# Side-chain replacements in a nanobody against a halobacterial endonuclease domain

The starting design is a 113-residue nanobody set against a PD(D/E)XK endonuclease domain-containing protein from Halobacteria, possibly just one domain of it. Every structure and binding effect described here is computed, and none is measured.

Target sequence: MGESHPKAQGQKSEAAVLHELVQRNLTVLEPFGDNERYDFVVEIDDSFQRFQVNTGRLENGRVQFETRSSGTLTRKVKKEGYEGDADYFAVYSPDLEETYVVSVAEAPETTMGLRVEETEKSSPNINWAEDYHIDTWREEVA

Starting nanobody: QVQLVESGGGLVQPGRSLRLSCAASGYTIIGNKMAWYRQAPGKQRELVASISSVGRADYADSVKGRFTISRDNGKNTVYLQMNSLKPEDTAVYYCNVMNSGYWGQGTQVTVSS

A model of the two together, with the target as the first chain:
């Protein structure tokens, strides 16, 4: 039994997102080669939307995910946002086995959290995970 | 090119109401969380209200119960109804695609006797 490797989890997250997109009868295209900063292109009506798949981890009642690319080396590499390179993040939570869709425009910073646990006090800074669920997104773009 | 255009600001007496509008073009608000911020002279811009893609509204404590954010996706427009206005609500109000670099030019609201 081997422990999960970050690269292996990324592949599992991509497969999970692909499954969810296909189950909802969406046409999914993959870019040829490895020069793009998105994993899939999804056809929605007459448009093509670029999706970057990220793994979100449940921390402090939130599904947390990075909104920038990062290196796997021991030295820090410069992290860059996805604006202009992708249209959506598709965020898979292995902890919850749920998939969320977030507009890249909404997440230009380094990390973003989608809150799943209720709080005593709501505020406009809270991004509620339910509002980003793939089913919610699918209904909005249908 | 993305444009957000705010309107509806003005000079009003305390206790009165104003309704702000934010019309978006070149970008659909469908599927996006929208926000109103405000900035008073010499202060940092502060988040006032947000409305999720499905219409869930949240408010800063200072305006809760007095302000109502709403959206009309068909008109690609977001609104801020501001009731019971106070002098401390005086600010330039900005519409924003939440967390993005897409901002309007702002509309001035002045609450004064």

Numbering runs sequentially along each chain and follows no antibody scheme. The nanobody's CDR2 and nearby framework lie along the target's loop from Lys121 to Trp128 and reach the acidic helical residues Glu130, Asp131 and Glu140. CDR1 and CDR3 meet the target around Ser103, Ala105 and Glu106. Each mutant is built on the best design so far, called the baseline, and compared with it.

1. What do R56G and S100Y do together? They bring a large predicted loss, and the baseline stays. The nanobody's Arg56, in CDR2, lies against the target's Trp128 and forms salt bridges with Glu130 and Asp131, while Ser100 in CDR3 rests on the target's Ala105. The mutant has no reliable pose. Glycine cannot supply that charge pairing and tyrosine may crowd Ala105, so either replacement could be responsible.

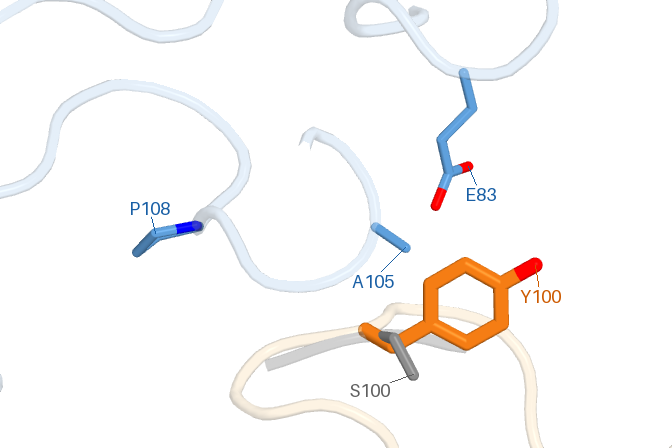
S100Y near the target's Glu83, Ala105 and Pro108, with the old side chain in gray, the new one in orange and target residues in blue. Here and below, any dashes link polar atoms that lie close in one sampled model; the description keeps to bonds found in a majority of the models.

2. How does CDR2 respond to S53I with R56P? The pair is predicted to impair binding severely and is dropped. Isoleucine cannot make Ser53's hydrogen bond to the target's Glu140, and proline lacks Arg56's charge. With no dependable placement for the mutant, the likely cause is the removal of polar partners from an acidic surface.

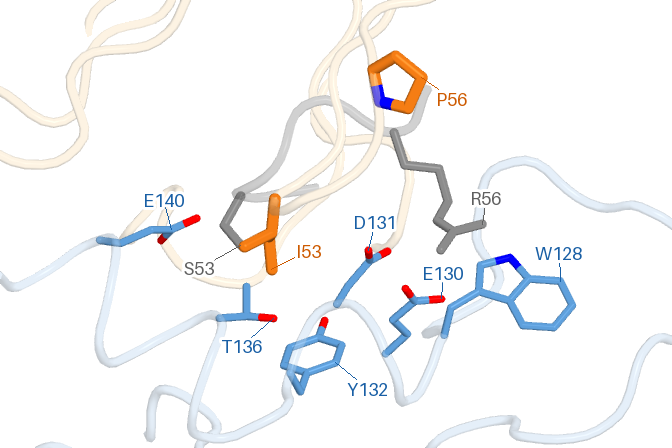
S53I and R56P with the target's Trp128, Glu130, Asp131 and Glu140.

3. What comes of I30V plus M98I? The result is a large predicted loss, so neither is kept. Ile30 in CDR1 only grazes the target's Glu140, and Met98 in CDR3 brushes Ala105, Glu106, Pro124 and Asn125. Such light contacts do not explain why the mutant's position becomes uncertain.

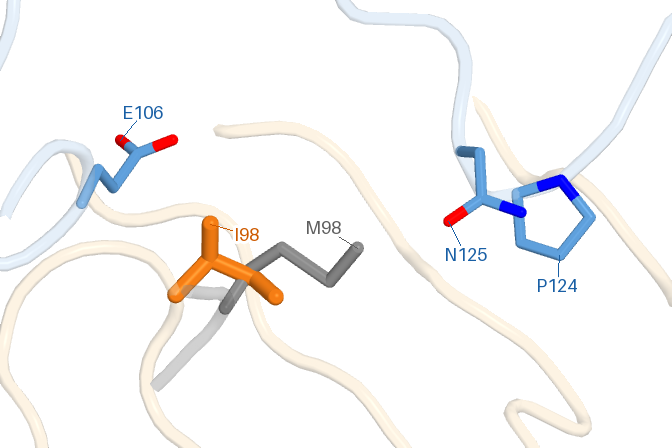
M98I laid onto the earlier design's pose, beside the target's Glu106, Pro124 and Asn125.

4. What about K33Y on its own? It is predicted to impair binding greatly, and lysine stays. Lys33 in CDR1 hydrogen-bonds to the target's Asn127 and the backbone of Pro124 and Ile126, while its own backbone bonds to Glu106. A slender lysine can offer its amino group to several oxygens at once. A rigid ring probably cannot reproduce that arrangement, and no convincing complex emerges.

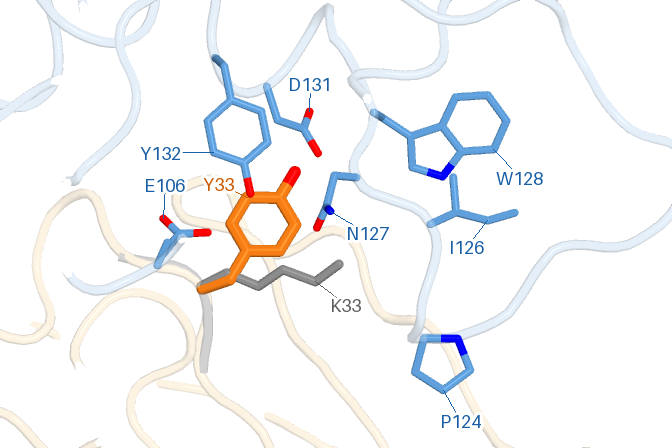
K33Y laid onto the earlier design's pose, among the target's Glu106, Pro124, Ile126 and Asn127.

5. How do R56F and Y59Q fare? They give another large predicted loss and are discarded. Phenylalanine could in principle lie against the target's Trp128, but it cannot pair with Glu130 or Asp131. Tyr59, also in CDR2, only skims the target's Ser123 and Pro124. Every mutant lacking Arg56 has an unresolved pose, which suggests its charge matters, although each carries a second replacement.

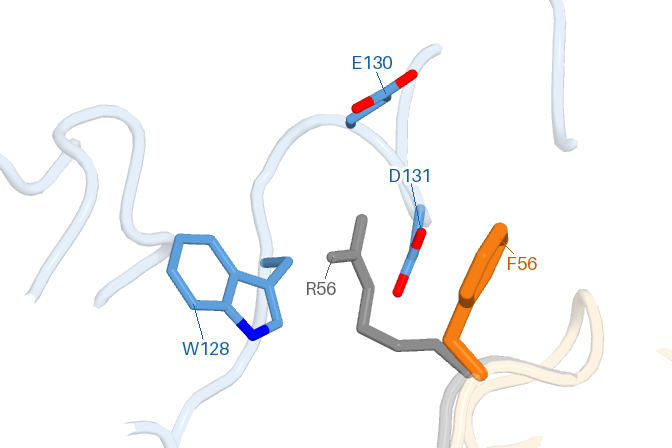
R56F laid onto the earlier design's pose, next to the target's Trp128, Glu130 and Asp131.

6. What does Y59V do alone? It yields a predicted gain and becomes the baseline. Valine makes only glancing contact with the target's Pro124, but the neighboring nanobody residue, Asp58, now packs against the target's Ser122 and hydrogen-bonds to the backbone of Ser123. The benefit seems indirect, with the smaller side chain perhaps letting this stretch settle against the target loop.

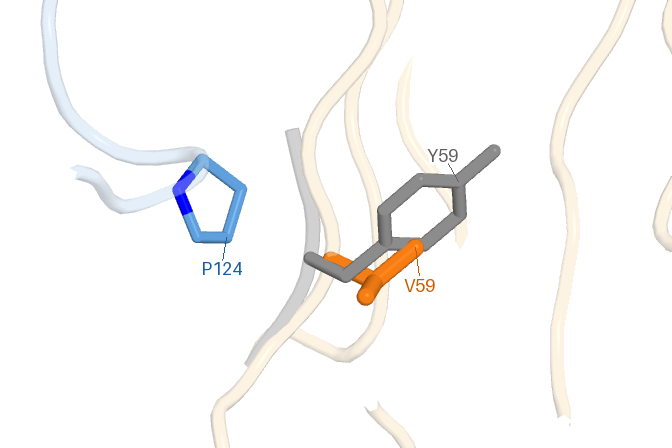
Y59V beside the target's Pro124.

7. What happens when V59Y accompanies M98I? The combination is predicted to impair binding heavily, so Val59 and Met98 remain. Restoring tyrosine makes this the starting design with only M98I added, yet it no longer docks in a trustworthy way. That implicates isoleucine, whose branch near the backbone may distort CDR3, though methionine's faint contacts cannot confirm this.

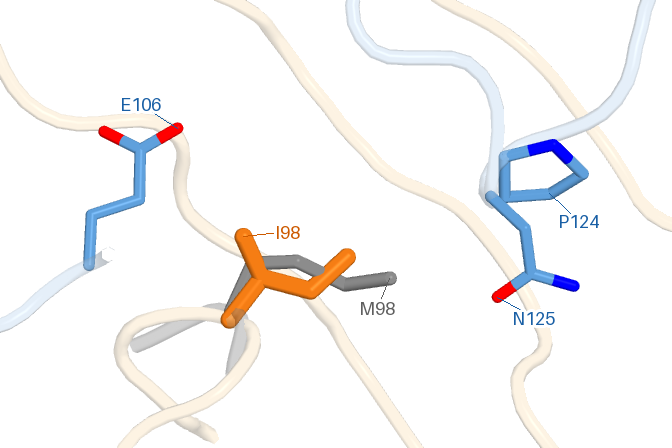
M98I near the target's Glu106, Pro124 and Asn125.

8. Where do Y27H and G31T take CDR1? Together they are predicted to improve binding, and both enter the baseline. Tyr27 packs against the target's Ala105, whereas histidine finds no lasting contact. Gly31 merely brushes the target's Glu106 and Glu140, while threonine adds a hydrogen bond to Tyr88 on a strand. That new contact is a plausible source of the gain, but neither replacement is tested alone.

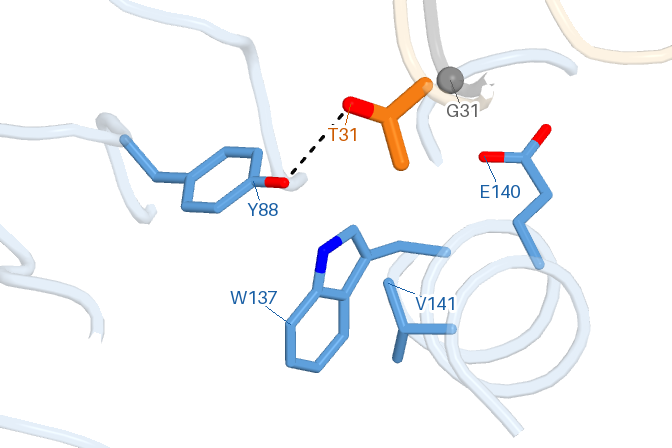
G31T with the target's Tyr88, Trp137, Glu140 and Val141.

9. What is the effect of D58Y in CDR2? A large predicted loss follows, and aspartate stays. Tyrosine still lies against the target's Ser122, Ser123 and Pro124, but the hydrogen bonds to both serines disappear. The nanobody's Ser50 also loses its hold on Pro124, and Leu47 comes away from Asn125. New packing by its Thr31 on Tyr88 and Met98 on Pro124 apparently cannot compensate, suggesting that this loop suits a small hydrogen-bond acceptor.

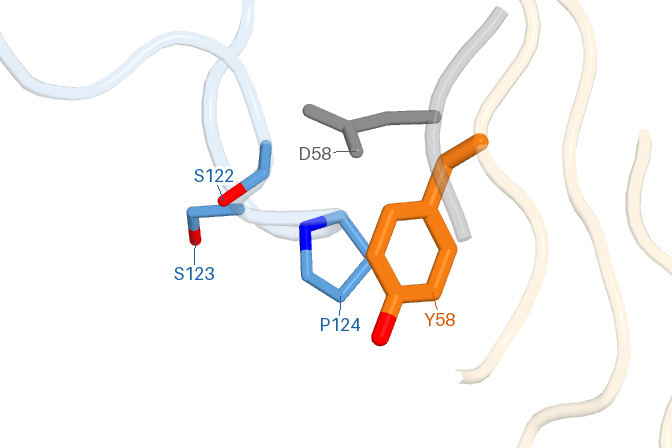
D58Y along the target's Ser122, Ser123 and Pro124.

10. How does V54L compare? It is predicted to impair binding sharply and is set aside. Val54 in CDR2 packs against the target's Asp131, and with leucine the nanobody has no well-defined placement. The longer side chain may need more room than this helical surface offers.

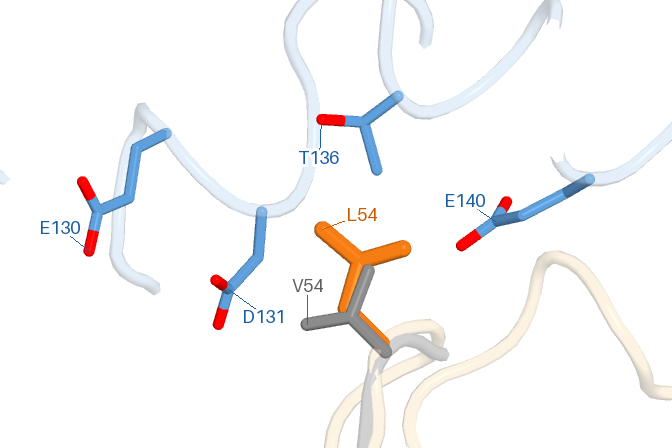
V54L laid onto the earlier design's pose, near the target's Glu130, Asp131, Thr136 and Glu140.

11. What follows from S50T and S100D? The baseline holds, as the pair produces a large predicted loss. Ser50 in CDR2 sits against the target's Pro124 and hydrogen-bonds to its backbone, while Ser100 now only grazes Ala105 and Pro108. Threonine's extra methyl may crowd the loop, or aspartate may be repelled by the acidic target. The mutant's pose is too uncertain to tell.

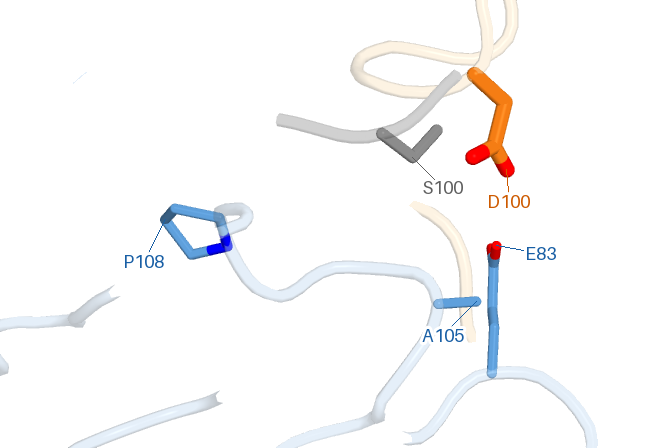
S100D near the target's Glu83, Ala105 and Pro108.

12. What do N32L and V54P make of the interface? They deliver a large predicted gain, and both are carried forward. In CDR1, leucine gives up Asn32's hydrogen bond to the target's Ser103 and only lightly touches that area. Pro54 keeps the contact with the target's Asp131 and adds Thr136. The nanobody's Ile30 now packs on Glu140, and its Thr31 trades the hydrogen bond to Tyr88 for packing. Compact proline may fit where leucine does not and stiffen CDR2, but the credit belongs to the pair.

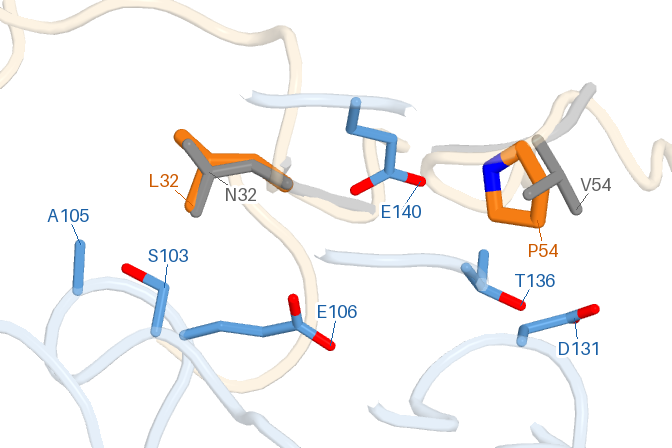
V54P and N32L with the target's Ser103, Ala105, Asp131 and Thr136.

13. What does Y102F change in CDR3? Predicted binding is about the same, so the baseline is retained. Tyr102 packs against the target's Glu83 and Ala105 and hydrogen-bonds to Glu83. Phenylalanine keeps only the Ala105 contact, suggesting that the bond contributes little.

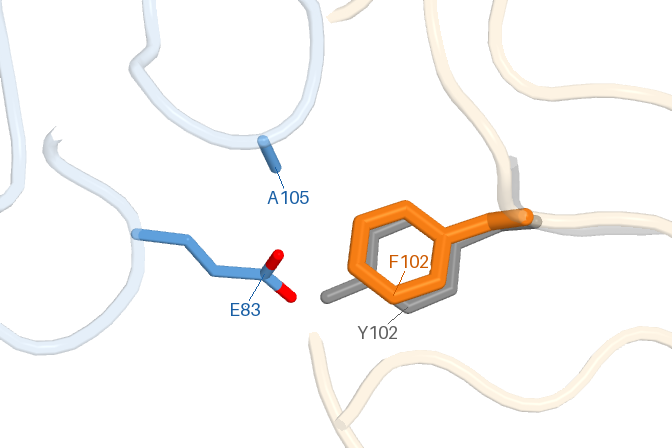
Y102F beside the target's Glu83 and Ala105.

14. How do T31I and V59E turn out? They amount to a predicted loss and are not adopted. Thr31 packs against the target's Tyr88, whereas isoleucine only brushes it and its surroundings. Glutamate, like Val59, just skims the target's Pro124. Poorer packing at position 31 could explain the result, though the added negative charge may also count.

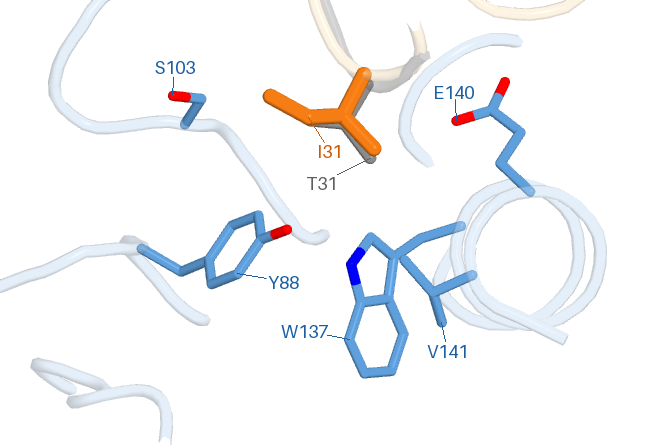
T31I among the target's Tyr88, Ser103, Trp137, Glu140 and Val141.

15. And T31V with Y102K? This mutant leaves predicted binding essentially unchanged, and the baseline stands. Valine, close to threonine in shape, preserves the packing against the target's Tyr88. Lysine loses Tyr102's contacts apart from a light touch on the target's Glu83. Unless the effects cancel, shape matters more than a hydroxyl at position 31, and position 102 is forgiving.

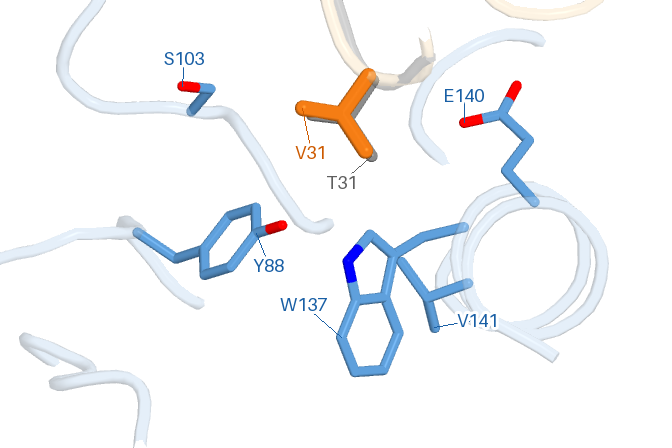
T31V among the target's Tyr88, Ser103, Trp137, Glu140 and Val141.

The best design overall is mutant 12, which carries Y27H, G31T, N32L, V54P and Y59V. It has a confidently modelled interface and a large predicted gain over the start.

Final nanobody: QVQLVESGGGLVQPGRSLRLSCAASGHTIITLKMAWYRQAPGKQRELVASISSPGRADVADSVKGRFTISRDNGKNTVYLQMNSLKPEDTAVYYCNVMNSGYWGQGTQVTVSS

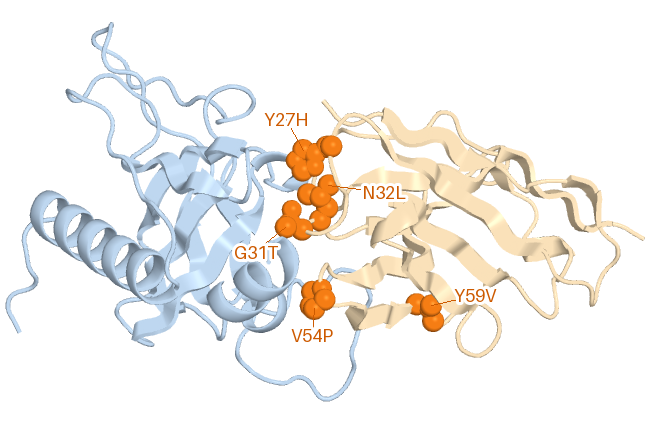
The whole final complex, with the target in pale blue, the nanobody in pale orange and side chains that differ from the start as orange spheres.

Against this target, the predictions favor precise polar partners for the Lys121 to Trp128 loop. On the nanobody, these are Lys33 for the loop's backbone and Asn127, Asp58 for its serines, and probably Ser50 for Pro124. The target's acidic helical residues appear to suit Arg56 at Asp131 and Ser52 and Ser53 as hydrogen-bond donors.

Around that core, the predictions favor compact side chains: threonine or valine at nanobody position 31 against the target's Tyr88, valine at 59, and proline at 54 together with leucine at 32. Position 102 seems to tolerate variety. The replacements to avoid are tyrosine at 33 or 58, leucine at 54, isoleucine at 98 and, less certainly, anything that removes the positive charge at 56.